# Editing a minibinder against a SnoaL-like protein

The target is a SnoaL-like domain-containing protein from Actinopolymorpha, and the sequence shown may be a single domain of it.

Target sequence: MTDTTGTTETTGATETTGATDTTRADRPPSTEPGPTVSGVPAVDRYVEFWNAAAPEDQQRLAARTFADGVSSRTPIAFMRSVEELVAFRNQFAQNFPDYRFRARAEPEAHHERARLRWELVVGGTSFATGTDVLRLDDAGLITEITGFLDRPPEGFGHHEHD

The site includes a helical stretch from Glu84 to Asn95, strand residues such as Val122 and Phe127, and loops around Ile76 and Phe156. The binder has 73 residues and approaches mainly through its first and fourth helices.

Starting binder: SDLSFEEQFEELLSYFPDEHKEDFREVVKKRKKMTEKEVLREFREVSKKHGMSPYQTAFILFFFQFFYNQDRR

Here is the predicted structure of the unmutated complex.
């Protein structure tokens, strides 16, 4: 299967000679480089969510990242709500307070899907790597997460079932 | 589509060395007669018995707690 990388090009090259318009938006433009490394904002918010320790940040990021009915399916966990994602994150952090979740490769996206290859670092050491495939709604919120382990944690054996 | 607690826990165990699995299964079988805190203590004792690293131990405790709380919903 070879899906074409969906690209919506909206670049317009229009010469403009300083016309004044009274309907100009008052919001200042943001020129600061964000933490976005991929041009896939949903993935950047997803990574930021998993790293957010403060409850206020978790609530704000979850609202900007996930649809209300989000689901997550991995080989070892099934979650069906934002509340369960937050609980999972916080409980994981209690056991691994020095963890860091990060992209280990450039995310890819096409149509309503994005793929994140991630790394989980614990105590400064690569603990596990995996791949999450995200489904996005029209507003860019994540509705589905499908996850796979690529490299399980050190000391864990071969996966025994098909 | 939802797995039972026992099925989810067996999926978790598939990531651990075989020589440790039976002791963890025994704790799970007894869990109904124990509080969550008591189960976590038993898991720590199994981990210590087998010389598991602190990260391996924390990993199994985390998933048991999460599945246990999820099962109660």
């Amino acid at each position: 299967m070879t899906d074409t990388t969906g690209t919506t090009e909206t670049t317009g090259a229009t010469e403009t000679t300083g016309a004044t318009d009274t309907t100009r938006a008052d919001r200042p433009p943001s020129t600061e480089p964000g933490p976005t490394v991929s041009g896939v904002p949903a993935v950047d918010r997803y990574v930021e969510f998993w790293n957010a320790a403060a409850p206020e940040d978790q609530q704000r990021l979850a609202a900007r990242t996930f649809a209300d009915g989000v689901s997550s399916r991995t080989p070892i966990a099934f979650m069906r709500s934002v509340e369960e994602l937050v609980a999972f994150r916080n409980q994981f952090a209690q056991n691994f307070p020095d963890y860091r979740f990060r992209a280990r490769a450039e995310p890819e996206a096409h149509h309503e899907r994005a793929r994140l290859r991630w790394e989980l670092v614990v105590g400064g050491t690569s603990f596990a790597t995996g791949t999450d495939v995200l489904r996005l709604d029209d507003a860019g919120l994540i509705t589905e997460i499908t996850g796979f382990l690529d490299r399980p944690p050190e000391g864990f054996g071969h996966h025994e079932h098909d | 589509s939802d797995l039972s607690f026992e099925e989810q826990f067996e999926e978790l165990l598939s990531y651990f060395p075989d020589e440790h699995k039976e002791d963890f299964r025994e704790v799970v079988k007894k869990r109904k007669k124990m509080t969550e805190k008591e189960v976590l203590r038993e898991f720590r004792e199994v981990s210590k018995k087998h010389g598991m690293s602190p990260y391996q131990t924390a990993f199994i405790l985390f998933f048991f707690q999460f599945f246990y709380n999820q099962d109660r919903r």

All structures and outcomes here are predicted by a model, with no binding measured. Each edit is made to the parent sequence, the best design so far, and compared with it.

## 1. K21Q

Predicted binding of the target after K21Q remains comparable. Lys21, in the binder's second helix, forms a salt bridge with target Glu160, whereas the neutral glutamine finds no steady partner. The binder's Ser14 and Tyr15 also let go of target His159. These contacts appear dispensable, and the parent sequence stands.

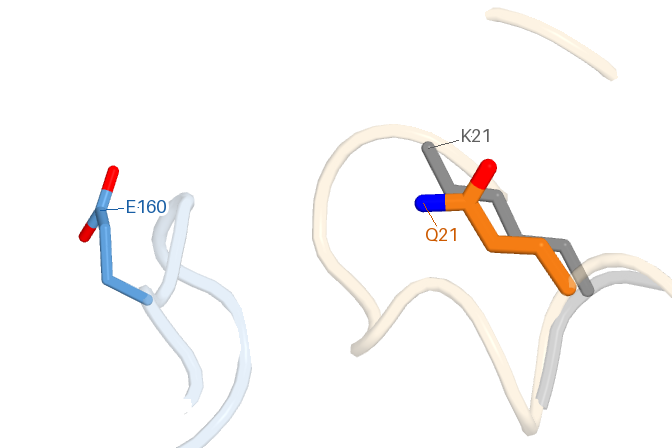
K21Q beside target Glu160, with the old side chain gray, the new one orange and target residues blue. These views use one predicted model apiece and draw its polar contacts as dashes; some don't hold up in repeat predictions, and the text doesn't count them.

## 2. F62W

The F62W variant is predicted to be less able to bind the target. In the binder's fourth helix, Phe62 nestles against target Phe88, Gln91, Phe92 and Asn95. With tryptophan, the model cannot place the binder reliably, perhaps because the larger ring does not fit. Phe62 stays.

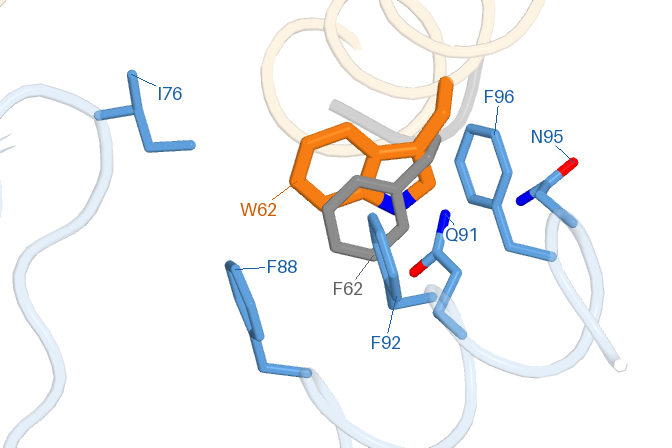
F62W with target Ile76, Phe88, Gln91, Phe92, Asn95 and Phe96.

## 3. K21R

K21R likely makes the modelled binder neither tighter nor looser. Arginine preserves the positive charge but loses the salt bridge to target Glu160, only grazing His161. As with glutamine, the missing ion pair seems to cost little. The edit is set aside.

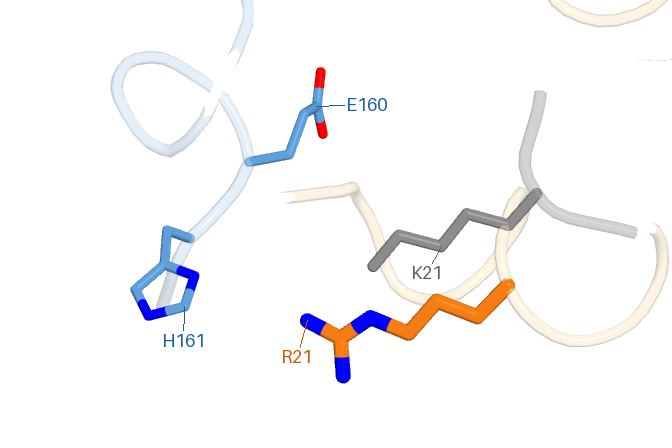
K21R with target Glu160 and His161.

## 4. A58I

In this model, A58I appears to leave the binder worse at binding the target. Ala58, in the fourth helix, rests against target Phe96, and the isoleucine variant has no dependable bound arrangement. A bulky, branched side chain may crowd a spot that suits a methyl group. Alanine is retained.

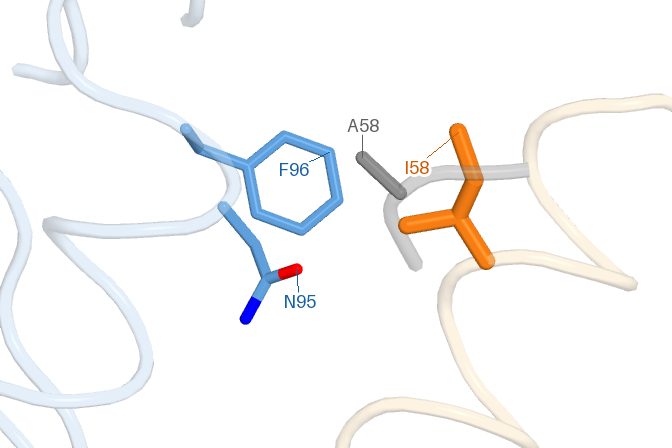
A58I with target Asn95 and Phe96.

## 5. F66N

With F66N, predicted binding worsens. The binder's Phe66, further along the same helix, lies against target Met79 and Phe88. A small, polar asparagine probably cannot cover these hydrophobic side chains, and the binder's placement becomes uncertain. The parent sequence keeps Phe66.

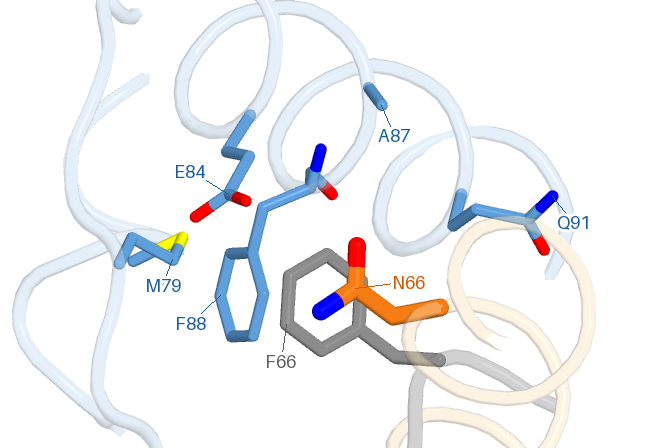
F66N with target Met79, Glu84, Ala87, Phe88 and Gln91.

## 6. Q65Y

Computed binding after Q65Y deteriorates. Gln65, in the fourth helix, only brushes target Gln91 and Asn95, yet tyrosine leaves the complex poorly defined. Such light contacts do not explain the loss, though a rigid ring may be awkward beside these amides. The edit is dropped.

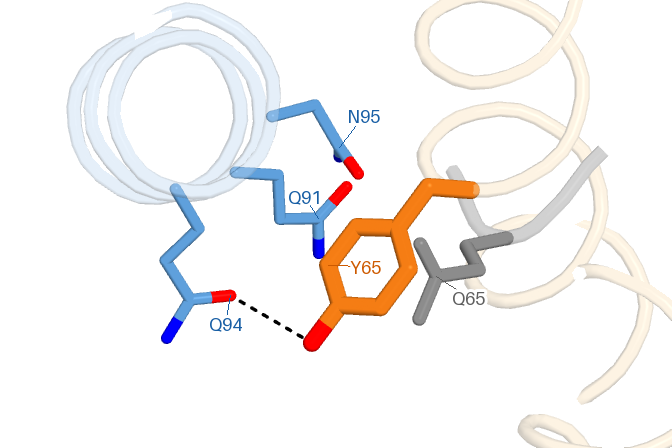
Q65Y with target Gln91, Gln94 and Asn95.

## 7. R73N

The R73N variant is expected to be just as able to bind the target. The binder's last residue, Arg73, pairs with target Glu84, while the shorter, uncharged asparagine makes no lasting contact. A salt bridge at a chain end may be too mobile and exposed to contribute much. The parent sequence is unchanged.

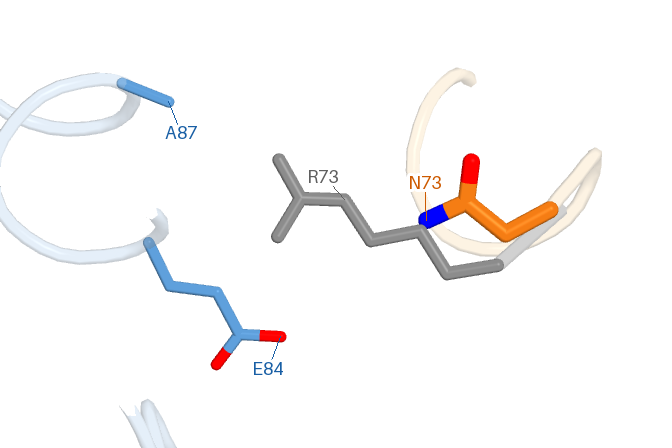
R73N with target Glu84 and Ala87.

## 8. D18E

Relative to the parent sequence, D18E is predicted to bind neither more tightly nor more loosely. Asp18, in the second helix, sits near the like charge of target Glu160. Glutamate has no steady contact, and the binder's Ser14 and Tyr15 lose target His159. Either the repulsion is minor or the changes offset each other. Asp18 remains.

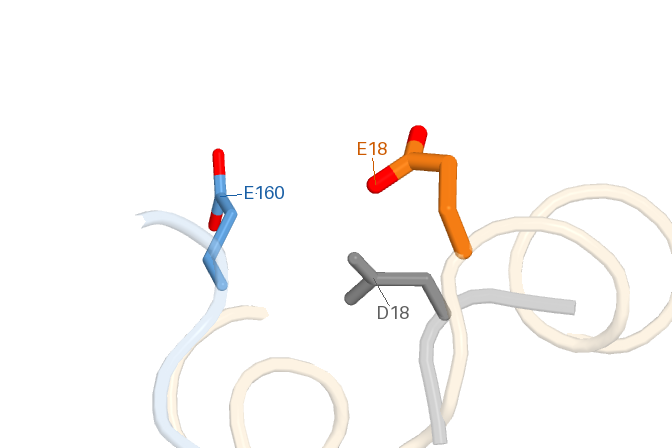
D18E with target Glu160, the old binder laid onto the new pose.

## 9. F67G

In this model, F67G leaves the binder no better or worse at binding. Phe67, in the fourth helix, touches target Ile76 and Ala77, contacts that glycine gives up. Unlike its neighbor Phe66, this ring seems expendable, perhaps because the binder's Tyr15 and Phe63 still cover Ile76. The edit is not carried forward.

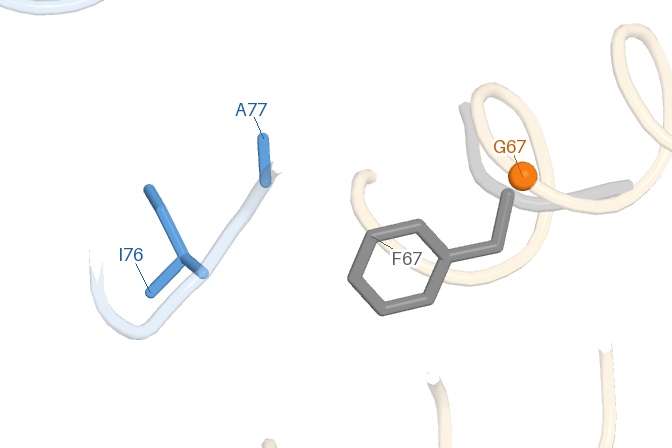
F67G with target Ile76 and Ala77.

## 10. F16L

For F16L, the prediction is that binding improves. Position 16 lies in the loop after the binder's first helix, and both side chains lean on target Phe156. The smaller, more flexible leucine may fit that ring more comfortably, although the unchanged contacts do not reveal why. F16L enters the parent sequence.

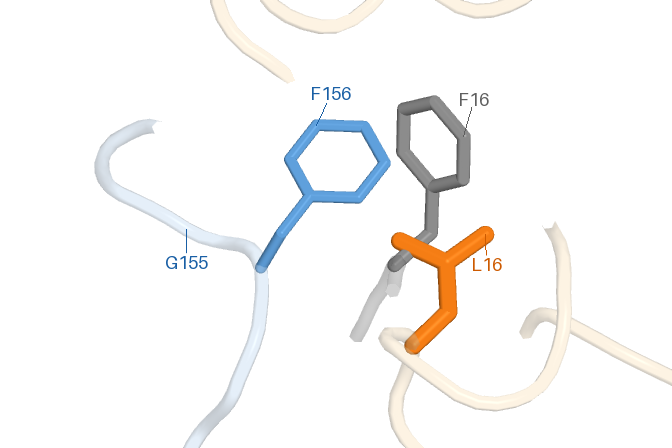
F16L with target Gly155 and Phe156.

## 11. Y55F

Modelled binding after Y55F deteriorates. Tyr55, early in the fourth helix, lies against target Phe96, Val122 and Phe127. Phenylalanine lacks only the hydroxyl, yet the model no longer settles on a binding mode. The position may need a polar tip, although no hydrogen bond is evident for the tyrosine. The edit is dropped.

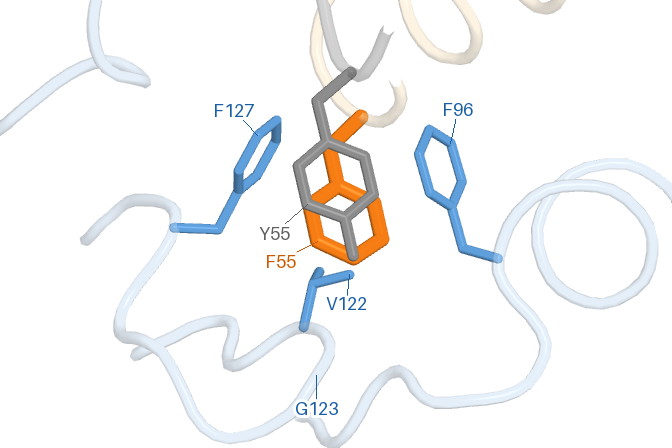
Y55F with target Phe96, Val122, Gly123 and Phe127.

## 12. Y55K

The Y55K variant is predicted to be far better able to bind the target. Lysine gives up tyrosine's contact with target Phe96, but still lies along Val122 and Phe127 and adds a hydrogen bond to the Val122 backbone. Elsewhere, the binder's Gln65 now packs against target Gln91 and hydrogen-bonds to Asn95.

Taken with Y55F, this suggests that the spot favors a nonpolar stalk ending in a hydrogen-bond donor, with no need for a ring. Y55K joins F16L in the parent sequence.

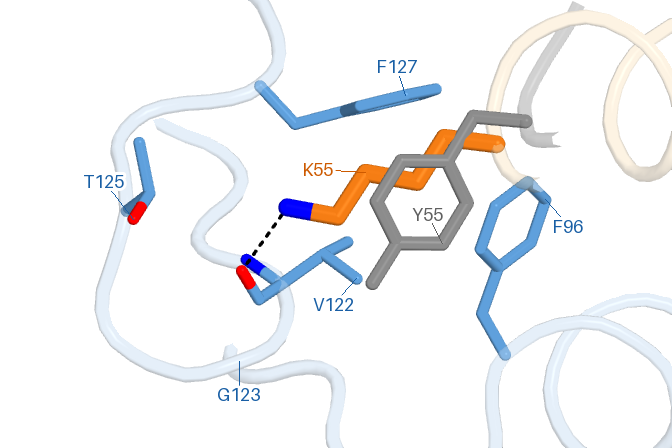
Y55K with target Phe96, Val122, Gly123, Thr125 and Phe127.

## 13. I60N

I60N likely makes for a far looser binder in the model. Ile60, in the fourth helix, presses against target Phe156, and with asparagine no reliable complex emerges. An amide probably disrupts the hydrophobic cluster that the binder's Tyr15, Leu16 and Phe59 help form around that ring. Ile60 stays.

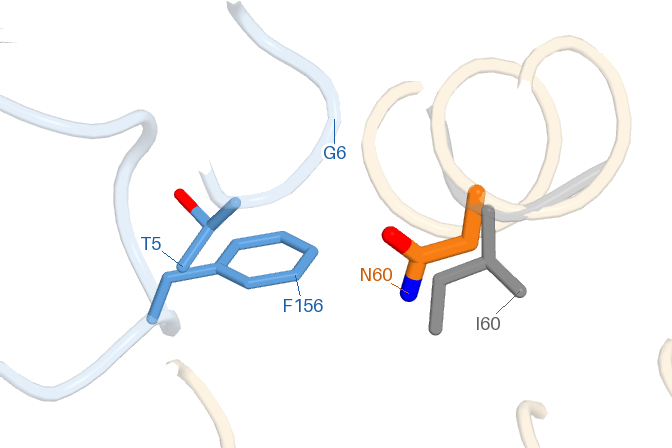
I60N with target Thr5, Gly6 and Phe156.

## 14. N69I

In this model, N69I appears to leave the binder better at binding the target. Asn69, late in the fourth helix, hydrogen-bonds to target Gln91, whereas isoleucine merely skims Ala87 and Gln91. The contacts do not account for the gain, though isoleucine may suit the helix better than asparagine does. N69I is carried forward with F16L/Y55K.

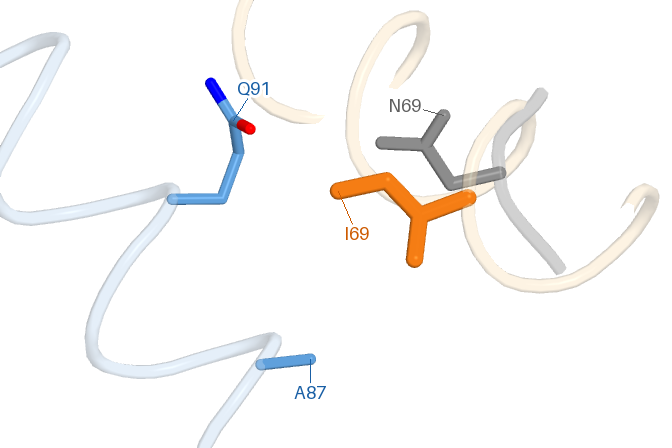
N69I with target Ala87 and Gln91.

## 15. L12F

With L12F, computed binding worsens. Leu12, in the first helix, sits against target Ile76, but phenylalanine meets Phe156 instead. The binder's Phe59 gains target Phe92, while Phe63 loses target Phe88 and Gln70 loses its hydrogen bond to target Glu84. The larger ring may nudge the fourth helix out of place. Leu12 is retained.

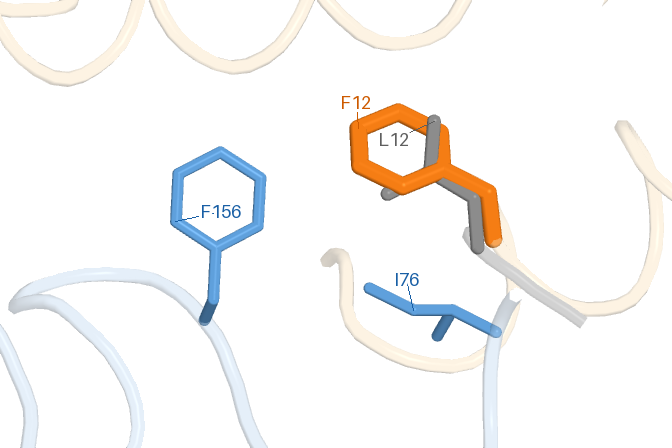
L12F with target Ile76 and Phe156.

## 16. Q8E

Predicted binding after Q8E deteriorates sharply. Gln8, in the first helix, hydrogen-bonds to the backbone of target Phe78, while glutamate has only glancing contact with target Arg73, Ala77 and Phe78. The binder's Gln70 also loses its hydrogen bonds to target Phe78 and Glu84, and Gln65 its bond to target Gln91. A carboxylate cannot donate a hydrogen bond as an amide does, which plausibly unsettles this network. Gln8 stays.

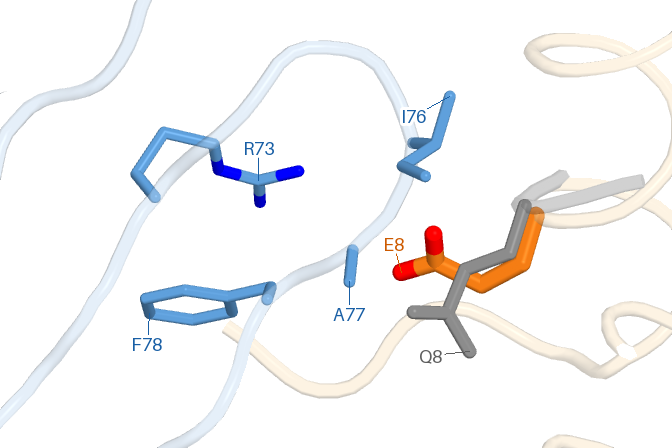
Q8E with target Arg73, Ile76, Ala77 and Phe78.

## The resulting design

The best design is F16L/Y55K/N69I. It is predicted to bind far better than the starting binder, and its interface is modelled with confidence.

Final binder: SDLSFEEQFEELLSYLPDEHKEDFREVVKKRKKMTEKEVLREFREVSKKHGMSPKQTAFILFFFQFFYIQDRR

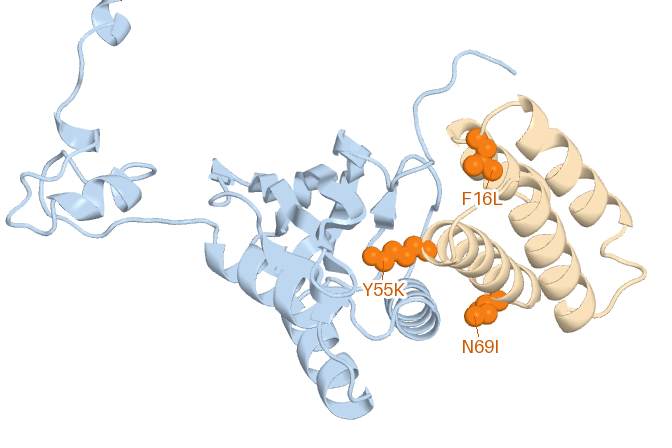
The whole final complex, with the target pale blue, the binder pale orange and the side chains that differ from the start as orange spheres.

## What this target wants from a binder

The predictions favor a closely fitted hydrophobic face. Binder Phe62 and Phe66 cover the region around target Phe88, Ala58 meets Phe96, and Leu12 meets Ile76. Leu16 and Ile60 surround target Phe156 together with Tyr15 and Phe59, which like Phe63 make core contacts but are untested. The edits to avoid are added bulk at 12, 58 or 62 and a small polar residue at 60 or 66.

Around that face, the model favors hydrogen bonds to the target's backbone: lysine at 55 reaching Val122, and glutamine at 8 reaching Phe78. Phenylalanine at 55 and glutamate at 8 are disfavored. Position 65 does better with glutamine than tyrosine, and position 69 with isoleucine than asparagine. The salt bridges from 21 and 73, the choice of acid at 18 and the ring at 67 each make little predicted difference.